# Minibinder design against a putative quinol monooxygenase

The target is a putative quinol monooxygenase from Amycolatopsis sp.

Target sequence: MALTIVAKIKAKPEGVDQLVTALKAVAIPSREEAGCESYQLYLNPDDPTDLVMVETWADNDAIATHNKSPHFQALVADMTPLLAGPLDIQILKPAKDA

Starting binder sequence: DDKKLIKELFNAMTKLPEDLDPEEVIEDADELIEELFEEHGLDVEKYEEIYEEIKEAIEERLEDADDDDNAYAYRFFIYFQFLWAIQQVIEAQ

Folding the sequences together gives this model.
Amino acid sequence: MALTIVAKIKAKPEGVDQLVTALKAVAIPSREEAGCESYQLYLNPDDPTDLVMVETWADNDAIATHNKSPHFQALVADMTPLLAGPLDIQILKPAKDA
Amino acid sequence: DDKKLIKELFNAMTKLPEDLDPEEVIEDADELIEELFEEHGLDVEKYEEIYEEIKEAIEERLEDADDDDNAYAYRFFIYFQFLWAIQQVIEAQ
């Protein structure tokens, strides 16, 4: 069953540009992963510190593989000091017949 | 150094057994952090103050989770809460 992750990322104001750059960069190898169906960064025009990554993965094994990947492990290390709060994620599945 | 610590901890947490339930994930992650803090001389007391707030956030999120298909994936929410707590302790030192 495909799973969608909505990752809400709150950046420190001084870290926004660096975080956006890092998130754009991680998206490239993430989309190359066999289990990745989509991986897209969204910006909030009204608040540049609000960032959202929307990802769709084939299954839980694909998510586990992504989180163990060198590119994601490096992102976590680079991203964590730029956060104004903990990452919040919501894991969703498609509505039936949608 | 500080980024290396974050990376090492996240890597270790992602290697926890896949069959753990959320409570076991929380306990095992907490043990990893406490051991790491002792090894590096970091402020365990400060971590414990933040941990209780993080634990409440985890429990609240997991009450809303459908645990049939997405339960495993929510363990990564747990890991991110712990990483943020660790970062706060590092910045406070």
């Amino acid at each position: 069953m495909a799973l969608t992750i909505v990752a809400k990322i709150k950046a420190k104001p001084e870290g926004v540009d660096q975080l956006v750059t890092a998130l754009k960069a991680v998206a490239i190898p993430s989309r190359e992963e066999a289990g990745c169906e989509s991986y897209q960064l969204y910006l909030n025009p009204d608040d540049p510190t609000d960032l959202v990554m929307v990802e769709t993965w084939a299954d839980n094994d694909a998510i586990a593989t992504h989180n163990k990947s060198p590119h994601f492990q490096a992102l976590v290390a680079d991203m964590t000091p730029l956060l104004a709060g903990p990452l919040d994620i919501q894991i969703l599945k498609p509505a039936k017949d949608a | 150094d500080d980024k290396k610590l974050i990376k090492e901890l996240f890597n270790a947490m992602t290697k926890l057994p896949e069959d753990l339930d959320p409570e076991e994930v929380i306990e095992d992650a907490d043990e990893l952090i406490e051991e790491l803090f002792e090894e590096h001389g970091l402020d365990v007391e400060k971590y414990e103050e933040i941990y209780e707030e993080i634990k409440e956030a985890i429990e609240e999120r997991l009450e809303d989770a459908d645990d049939d298909d997405n339960a495993y994936a929510y363990r990564f929410f747990i890991y991110f809460q712990f990483l943020w707590a660790i970062q706060q302790v590092i910045e406070a030192q």

All structures and outcomes here are computed: each result is a predicted shift in binding, and none has been measured.

## Loop 69 and the far end of helix 4

The first design carries two mutations, D69S in the loop before helix 4 and W84M near that helix's far end. Together they are predicted to destabilize the complex strongly, so the parent sequence stays as it is. In the parent, the binder's Asp69 forms a salt bridge with target Lys93, and its backbone hydrogen-bonds to target Asn60. Ser69 keeps no steady contact with the target. Met84 still lies against target Gly85 and Pro86, as Trp84 does, and adds Leu83. Serine has no charge to offer Lys93, which may be part of the loss, but the two mutations cannot be separated.

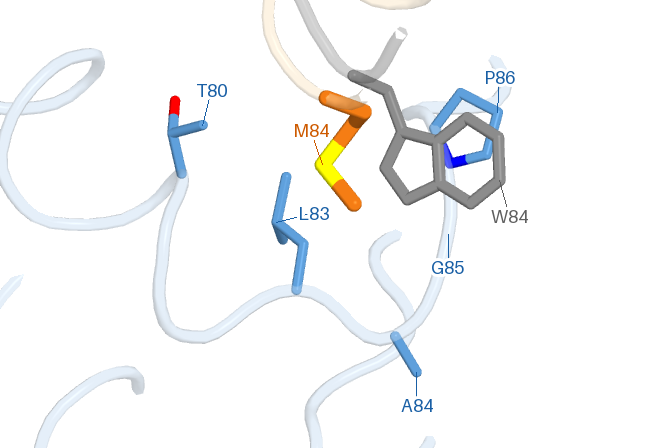
Close-up of W84M with target residues Thr80, Leu83, Ala84, Gly85 and Pro86; the old side chain is gray, the new one orange and the target's residues blue. Dashes in these pictures mark polar contacts in a single prediction; only those that persist from model to model count as bonds in the text.

The next design changes one residue at the end of helix 4, E91Y. Predicted binding is essentially unchanged, and the parent sequence is kept. The binder's Glu91 forms a salt bridge with target Lys12; Tyr91 gives that up and rests against target Pro81 instead. An aromatic ring suits a proline surface, so the new contact may make up for the lost charge pair.

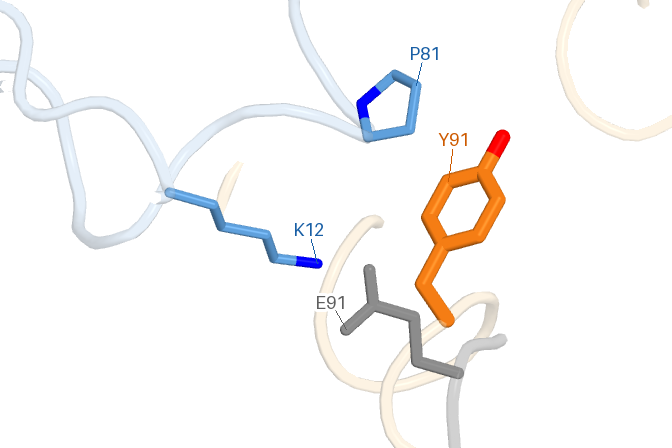
Close-up of E91Y with target residues Lys12 and Pro81.

## Position 10 on helix 1

Here F10E, in helix 1, is combined with E91F at the end of helix 4. The pair is predicted to be very harmful, and the parent sequence does not change. The binder's Phe10 sits among target Asn67, Phe72, Gln73 and Val76. With Glu10 and Phe91 in place, the model no longer places either residue reliably, so there are no new contacts to read. A negative charge is a poor match for the nonpolar Phe72 and Val76, which may explain much of the drop, though E91F could contribute.

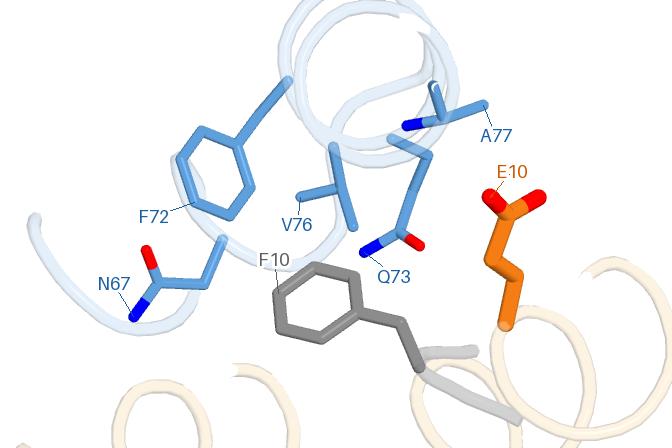
Close-up of F10E with target residues Asn67, Phe72, Gln73, Val76 and Ala77.

The same helix 1 position is tested alone with F10Y. This mutation is predicted to boost binding, and it enters the parent sequence. Tyr10 still lies against target Phe72, Gln73 and Val76, as Phe10 does. Its packing against target Asn67 is replaced by a hydrogen bond from the tyrosine side chain to that residue's backbone. The likely benefit is that tyrosine keeps the aromatic ring while adding a polar group that finds a partner.

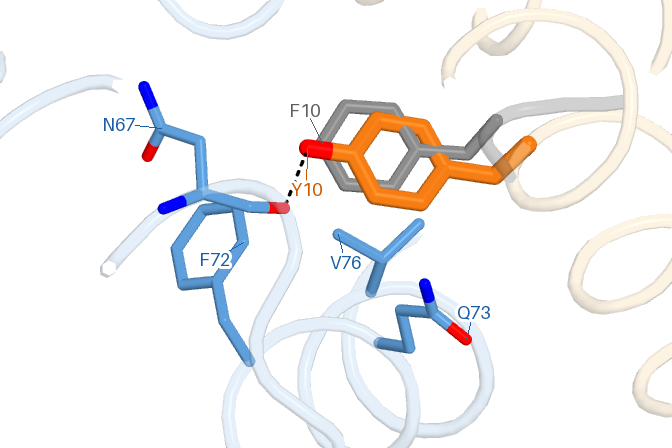
Close-up of F10Y with target residues Asn67, Phe72, Gln73 and Val76.

## The target-facing side of helix 4

Two helix 4 mutations come next, A73T near its start and W84Y toward its end. Predicted binding is improved again, and both join the parent sequence. The binder's Ala73 touches only target Ile63; Thr73 touches Ile63 and Ile91 and hydrogen-bonds to target Asn60. Trp84 lies against target Gly85 and Pro86, whereas Tyr84 covers Leu83 through Pro86 and its side chain hydrogen-bonds to the backbone of Ala84. Both new residues pair a nonpolar surface with a hydroxyl, which plausibly suits these mixed surroundings. How much each contributes is not known.

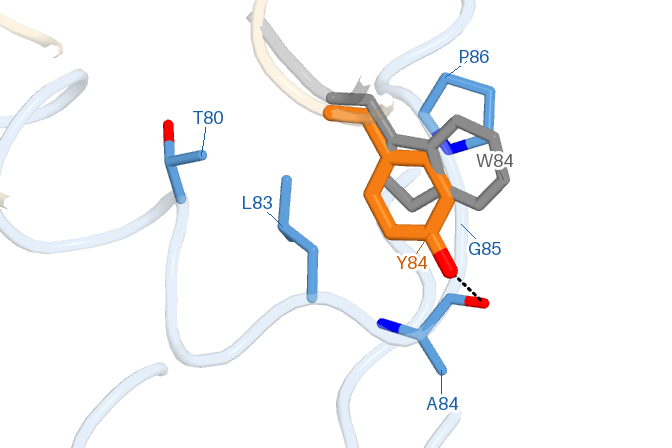
Close-up of W84Y with target residues Thr80, Leu83, Ala84, Gly85 and Pro86.

Y72V, near the start of helix 4, is now paired with Q87N near its end. The combination is predicted to destabilize the complex, and the parent sequence stands. The binder's Tyr72 rests against target Ala64 and hydrogen-bonds to target Lys68. Val72 touches Asn60 and Ala64 but makes no such bond. Gln87 contacts target Thr80 and Pro81, while the shorter Asn87 reaches only Thr80. Valine cannot hydrogen-bond through its side chain, a possible reason for the loss, but Q87N may also play a part.

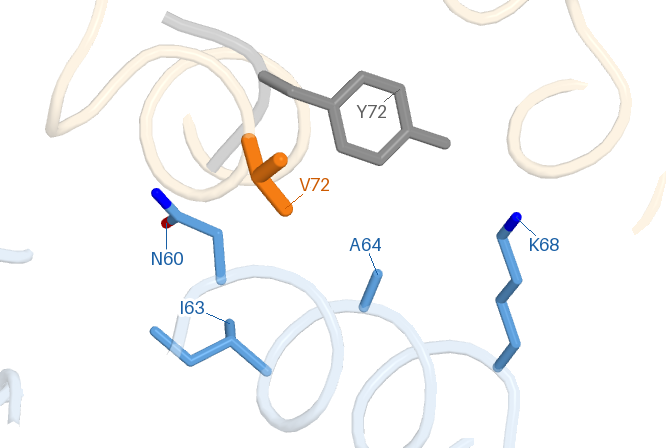
Close-up of Y72V with target residues Asn60, Ile63, Ala64 and Lys68.

Y72V then appears by itself. It is predicted to be harmful without any partner, and the parent sequence is retained. Val72 lies against target Asn60 and Ile63, but the hydrogen bond from the binder's Tyr72 to target Lys68 is again missing. Nearby, the binder's Tyr74 also loses its contacts with target Ile89 and the backbone of Ile91. The result suggests that nonpolar contact alone does not replace tyrosine's ring and hydroxyl here.

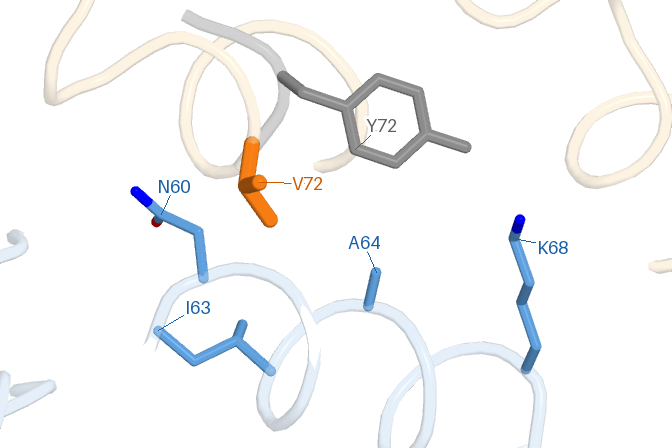
Close-up of Y72V on its own with target residues Asn60, Ile63, Ala64 and Lys68.

## The start of helix 4, the loops and position 80

This design joins D2Q, at the start of helix 1, to A71M, at the start of helix 4. Predicted binding is reduced, so neither mutation is adopted. Neither Asp2 nor Gln2 has a steady target contact. Ala71 has none either, and Met71 only grazes target Asn60. Elsewhere, the binder's Arg61 loses its contacts with target Asp88 and Ile89, including a salt bridge. That may matter, but the contacts at the mutated positions do not explain the result.

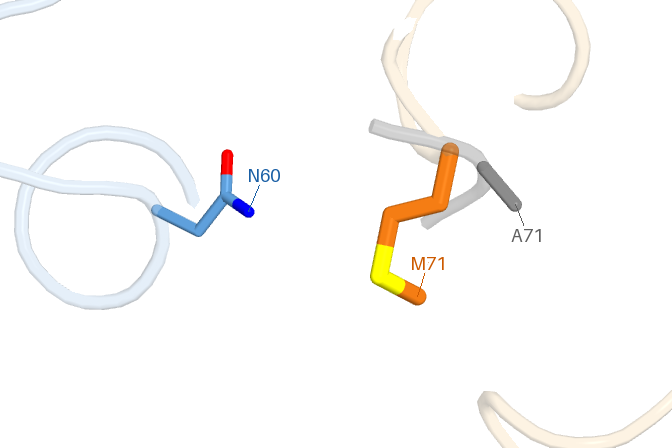
Close-up of A71M with target residue Asn60.

E18L, in the loop after helix 1, is tried with F80Q in the middle of helix 4. The pair is predicted to diminish binding, and the parent sequence remains in place. The binder's Glu18 forms a salt bridge with target Lys68; Leu18 has only faint contact with Ala64 and Lys68. Phe80 lies against target Phe72 and Leu87. Gln80 loses Phe72, touches Pro86 and Leu87, and its side chain hydrogen-bonds to the backbone of Leu87. The new bond apparently does not compensate for the lost charge pair and aromatic contact, though their shares are unknown.

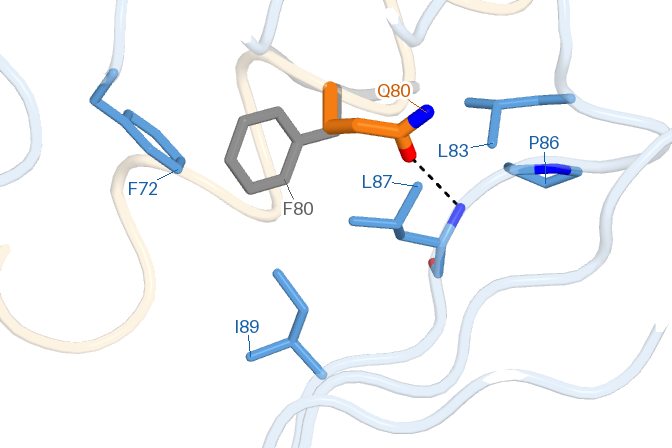
Close-up of F80Q with target residues Phe72, Leu83, Pro86, Leu87 and Ile89.

P22I, in helix 2, is combined with N70I in the loop leading into helix 4. This design is predicted to be harmful, and the parent sequence is not replaced. Position 22 has no steady target contact before or after. The binder's Asn70 hydrogen-bonds to target Asn60 and lies against Ile91; Ile70 keeps only the Ile91 contact. Isoleucine's side chain cannot hydrogen-bond, which could account for the loss, although an effect of P22I cannot be excluded.

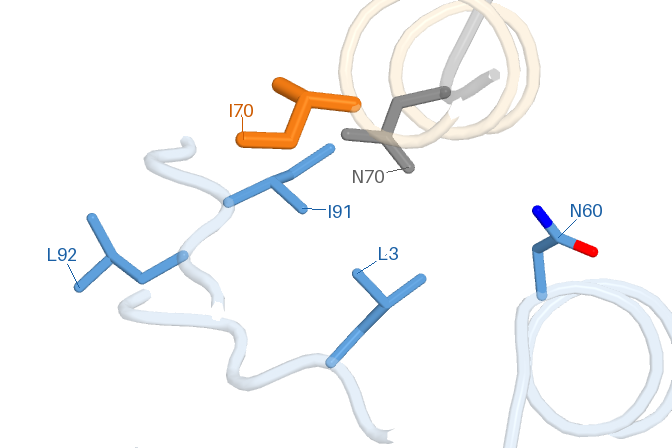
Close-up of N70I with target residues Leu3, Asn60, Ile91 and Leu92.

## Helix 1 and the outer helices

K7L, in helix 1, comes with E49K in helix 3. Predicted binding is about the same, and the parent sequence carries on. The binder's Lys7 lies against target Gln73 and Ala77, and Leu7 makes the same contacts. Position 49 has no steady target contact with either residue. The lysine's charge has no salt bridge to lose here, so its removal may simply cost little.

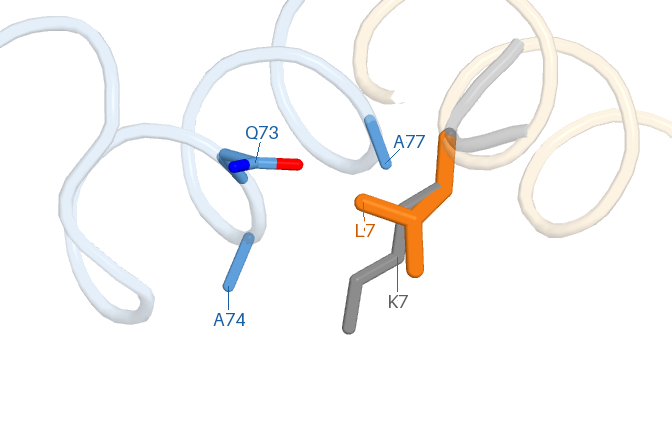
Close-up of K7L with target residues Gln73, Ala74 and Ala77.

A29L, in helix 2, is paired with A71M, the same helix 4 mutation seen earlier beside D2Q. This time the change is predicted to be harmless, with no gain, so the parent sequence holds. Position 29 has no steady target contact before or after, while Met71 now rests against target Asn60. The binder's Arg61 again loses its salt bridge with target Asp88, but keeps its hydrogen bond to the backbone of Ile89. The contacts do not clearly explain why this pairing fares better than the earlier one.

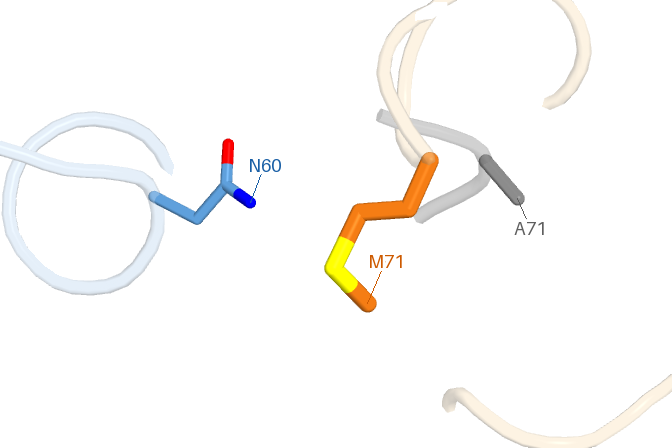
Close-up of A71M, here combined with A29L, with target residue Asn60.

## Helix 3 and the middle of helix 4

R61N, in helix 3, and F76E, in the middle of helix 4, are introduced together. They are predicted to destabilize the complex severely, and the parent sequence is left alone. The binder's Arg61 forms a salt bridge with target Asp88, and its side chain hydrogen-bonds to the backbone of Ile89; Asn61 has no steady target contact. Phe76 lies against target Ala64, Asn67 and Lys68, but Glu76 keeps only Asn67. Neutral asparagine cannot replace the salt bridge, a probable part of the loss, with F76E's share unresolved.

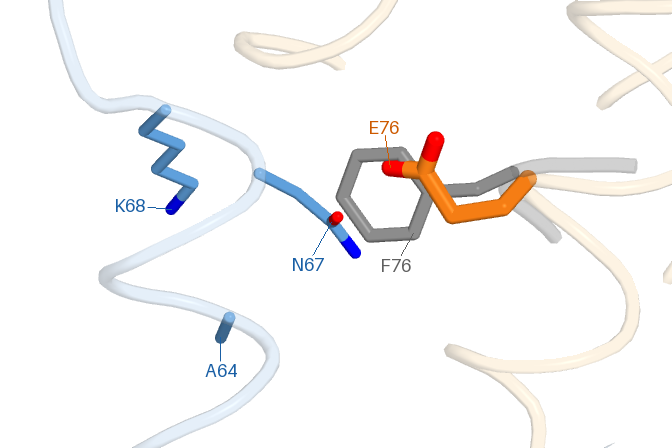
Close-up of F76E with target residues Ala64, Asn67 and Lys68.

F80W and L83A sit close together on helix 4. The pair is predicted to be strongly harmful, and the parent sequence persists. The binder's Trp80 keeps Phe80's contacts with target Phe72 and Leu87 and adds Val76, Met79 and Thr80. Leu83 has light contact with target Val76 and Thr80, of which Ala83 keeps only a trace at Thr80. The binder's Lys7 also loses its contacts with target Gln73 and Ala77. Tryptophan's bulk may disturb its surroundings, but the smaller Ala83 could matter too.

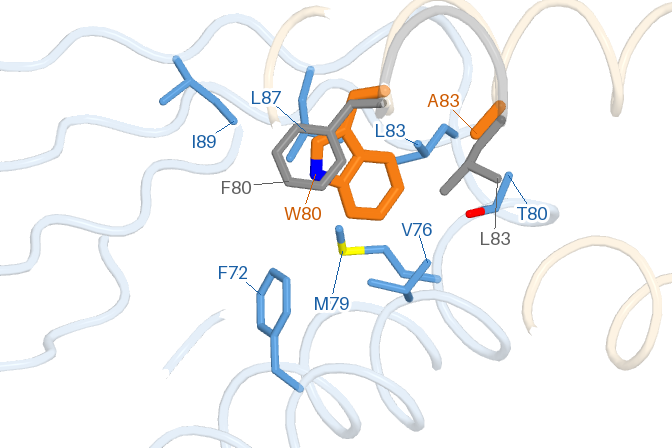
Close-up of F80W and L83A with target residues Phe72, Val76, Met79, Thr80, Leu83, Leu87 and Ile89.

T73Y and F77R alter two more helix 4 positions. Predicted binding is reduced, and the parent sequence is unaltered. The binder's Tyr73 touches target Ile63, Ile89 and Ile91 but loses Thr73's hydrogen bond to Asn60. Phe77 lies against target Asp88 and Ile89; Arg77 replaces this with a side-chain hydrogen bond to the backbone of Ile89. Exchanging a nonpolar ring for a charged chain beside Ile89 may be unfavorable, but T73Y is not ruled out as a cause.

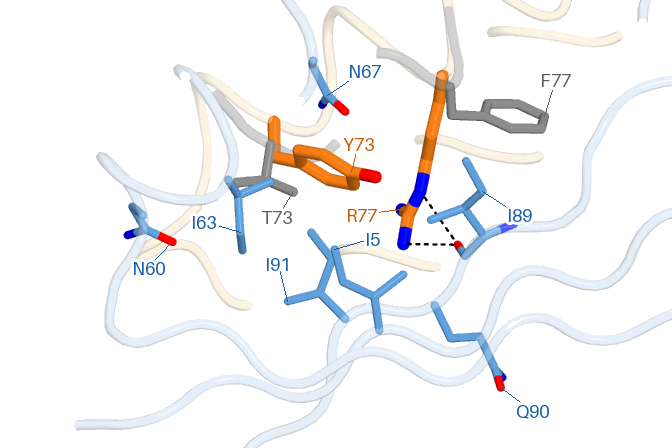
Close-up of T73Y and F77R with target residues Ile5, Asn60, Ile63, Asn67, Ile89, Gln90 and Ile91.

## The N-terminus, loop 70 and the core of helix 4

D2Q returns without a partner, at the start of helix 1. Predicted binding is unchanged, and so is the parent sequence. Neither Asp2 nor Gln2 has a steady target contact, so the lost negative charge probably has no close partner to miss.

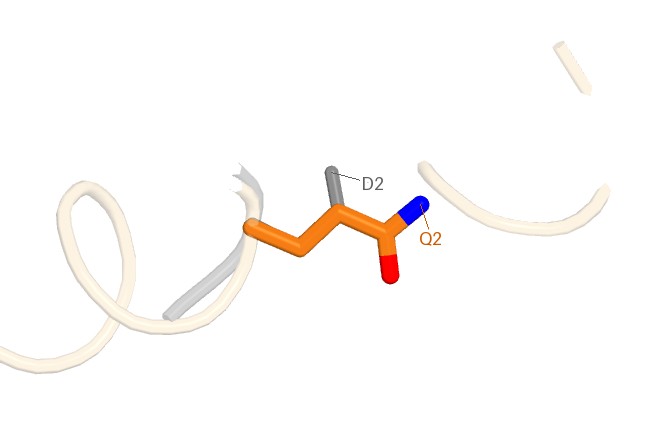
Close-up of D2Q, where no target residue is close enough to be drawn.

N70S, a single mutation in the loop before helix 4, is predicted to diminish binding. The parent sequence stays. The binder's Asn70 hydrogen-bonds to target Asn60 and lies against Ile91, while Ser70 meets both only weakly. Serine is also polar but smaller, so the loss may reflect reach as well as polarity.

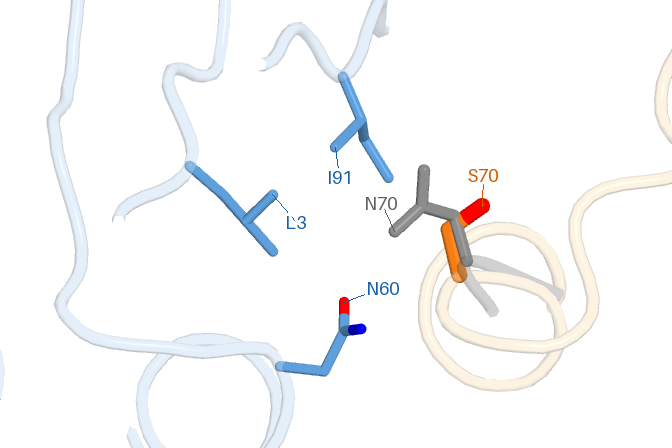
Close-up of N70S with target residues Leu3, Asn60 and Ile91.

F76M and Y84L affect the middle and far end of helix 4. Together they are predicted to be very harmful, and the parent sequence is preserved. The binder's Met76 touches target Asn67, Phe72 and Ile89, but gives up Phe76's contacts with Ala64 and Lys68. Leu84 still lies against target Leu83, Gly85 and Pro86, yet loses Tyr84's side-chain hydrogen bond to the backbone of Ala84. Leucine has no hydroxyl to make that bond, a plausible contribution that this pair cannot isolate.

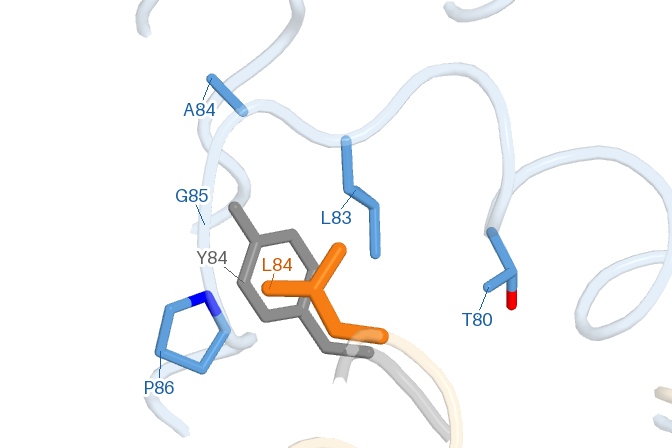
Close-up of Y84L with target residues Thr80, Leu83, Ala84, Gly85 and Pro86.

F77L and L83E also fall on helix 4. This design is predicted to destabilize the complex greatly, and the parent sequence is kept. The binder's Phe77 lies against target Asp88 and Ile89, and Leu83 lightly touches Val76 and Thr80. In the mutant, neither new residue is placed dependably, so contacts cannot explain the drop. A charged Glu83 near nonpolar Val76 is one possible cause; the loss of Phe77's ring is another.

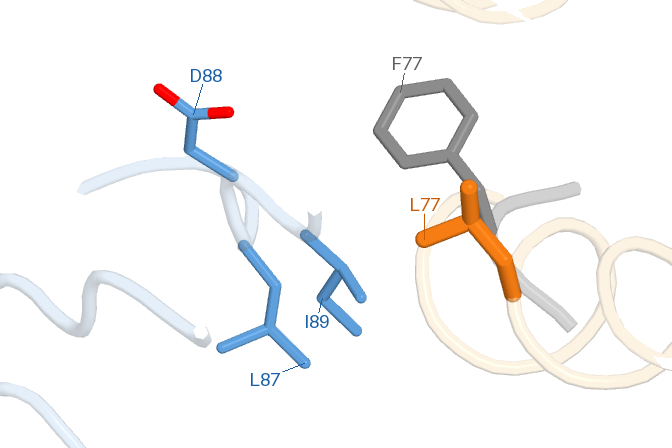
Close-up of F77L with target residues Leu87, Asp88 and Ile89.

The best design overall is therefore the starting sequence with F10Y, A73T and W84Y, which is predicted to bind better than the start.

Final binder sequence: DDKKLIKELYNAMTKLPEDLDPEEVIEDADELIEELFEEHGLDVEKYEEIYEEIKEAIEERLEDADDDDNAYTYRFFIYFQFLYAIQQVIEAQ

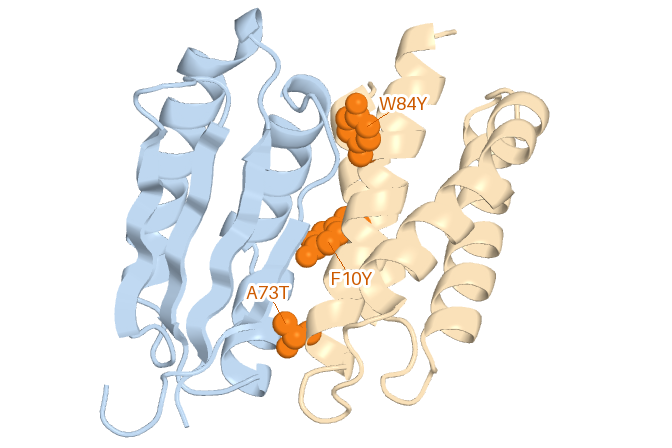
The whole final complex, with the target pale blue, the binder pale orange and the side chains that differ from the start shown as orange spheres.

## What this target wants from a binder

The predictions favor aromatic side chains that can also hydrogen-bond where nonpolar target surface meets polar groups. Position 10 offers the clearest case: tyrosine improves on phenylalanine beside Phe72, Gln73 and Val76. Position 72 also favors tyrosine over valine, near Ala64 and Lys68. Tyr84 is favored against the Leu83–Pro86 stretch, and Thr73 beside Asn60 and Ile63, although these two arrive together and their shares are unknown.

In the loop before helix 4, Asn70 is favored for its contacts with Asn60 and Ile91; serine alone weakens predicted binding, and isoleucine does no better in a pair. Phenylalanine looks suitable at positions 76, 77 and 80, since every design that replaces one is predicted to be worse, but each also carries a second mutation. The same caution applies to keeping Arg61 near Asp88, Glu18 near Lys68, and a nonpolar Leu83.

Some positions look more forgiving. Tyrosine is tolerated at 91, glutamine at 2, and leucine at 7 alongside E49K. Met71 gives mixed results that depend on its partner.

What to avoid, on these predictions, is placing charge against the nonpolar patches, giving up hydrogen bonds to Asn60 or Lys68, or assuming that more contact means better binding: Trp80 touches more of the target than Phe80, yet its design fares much worse.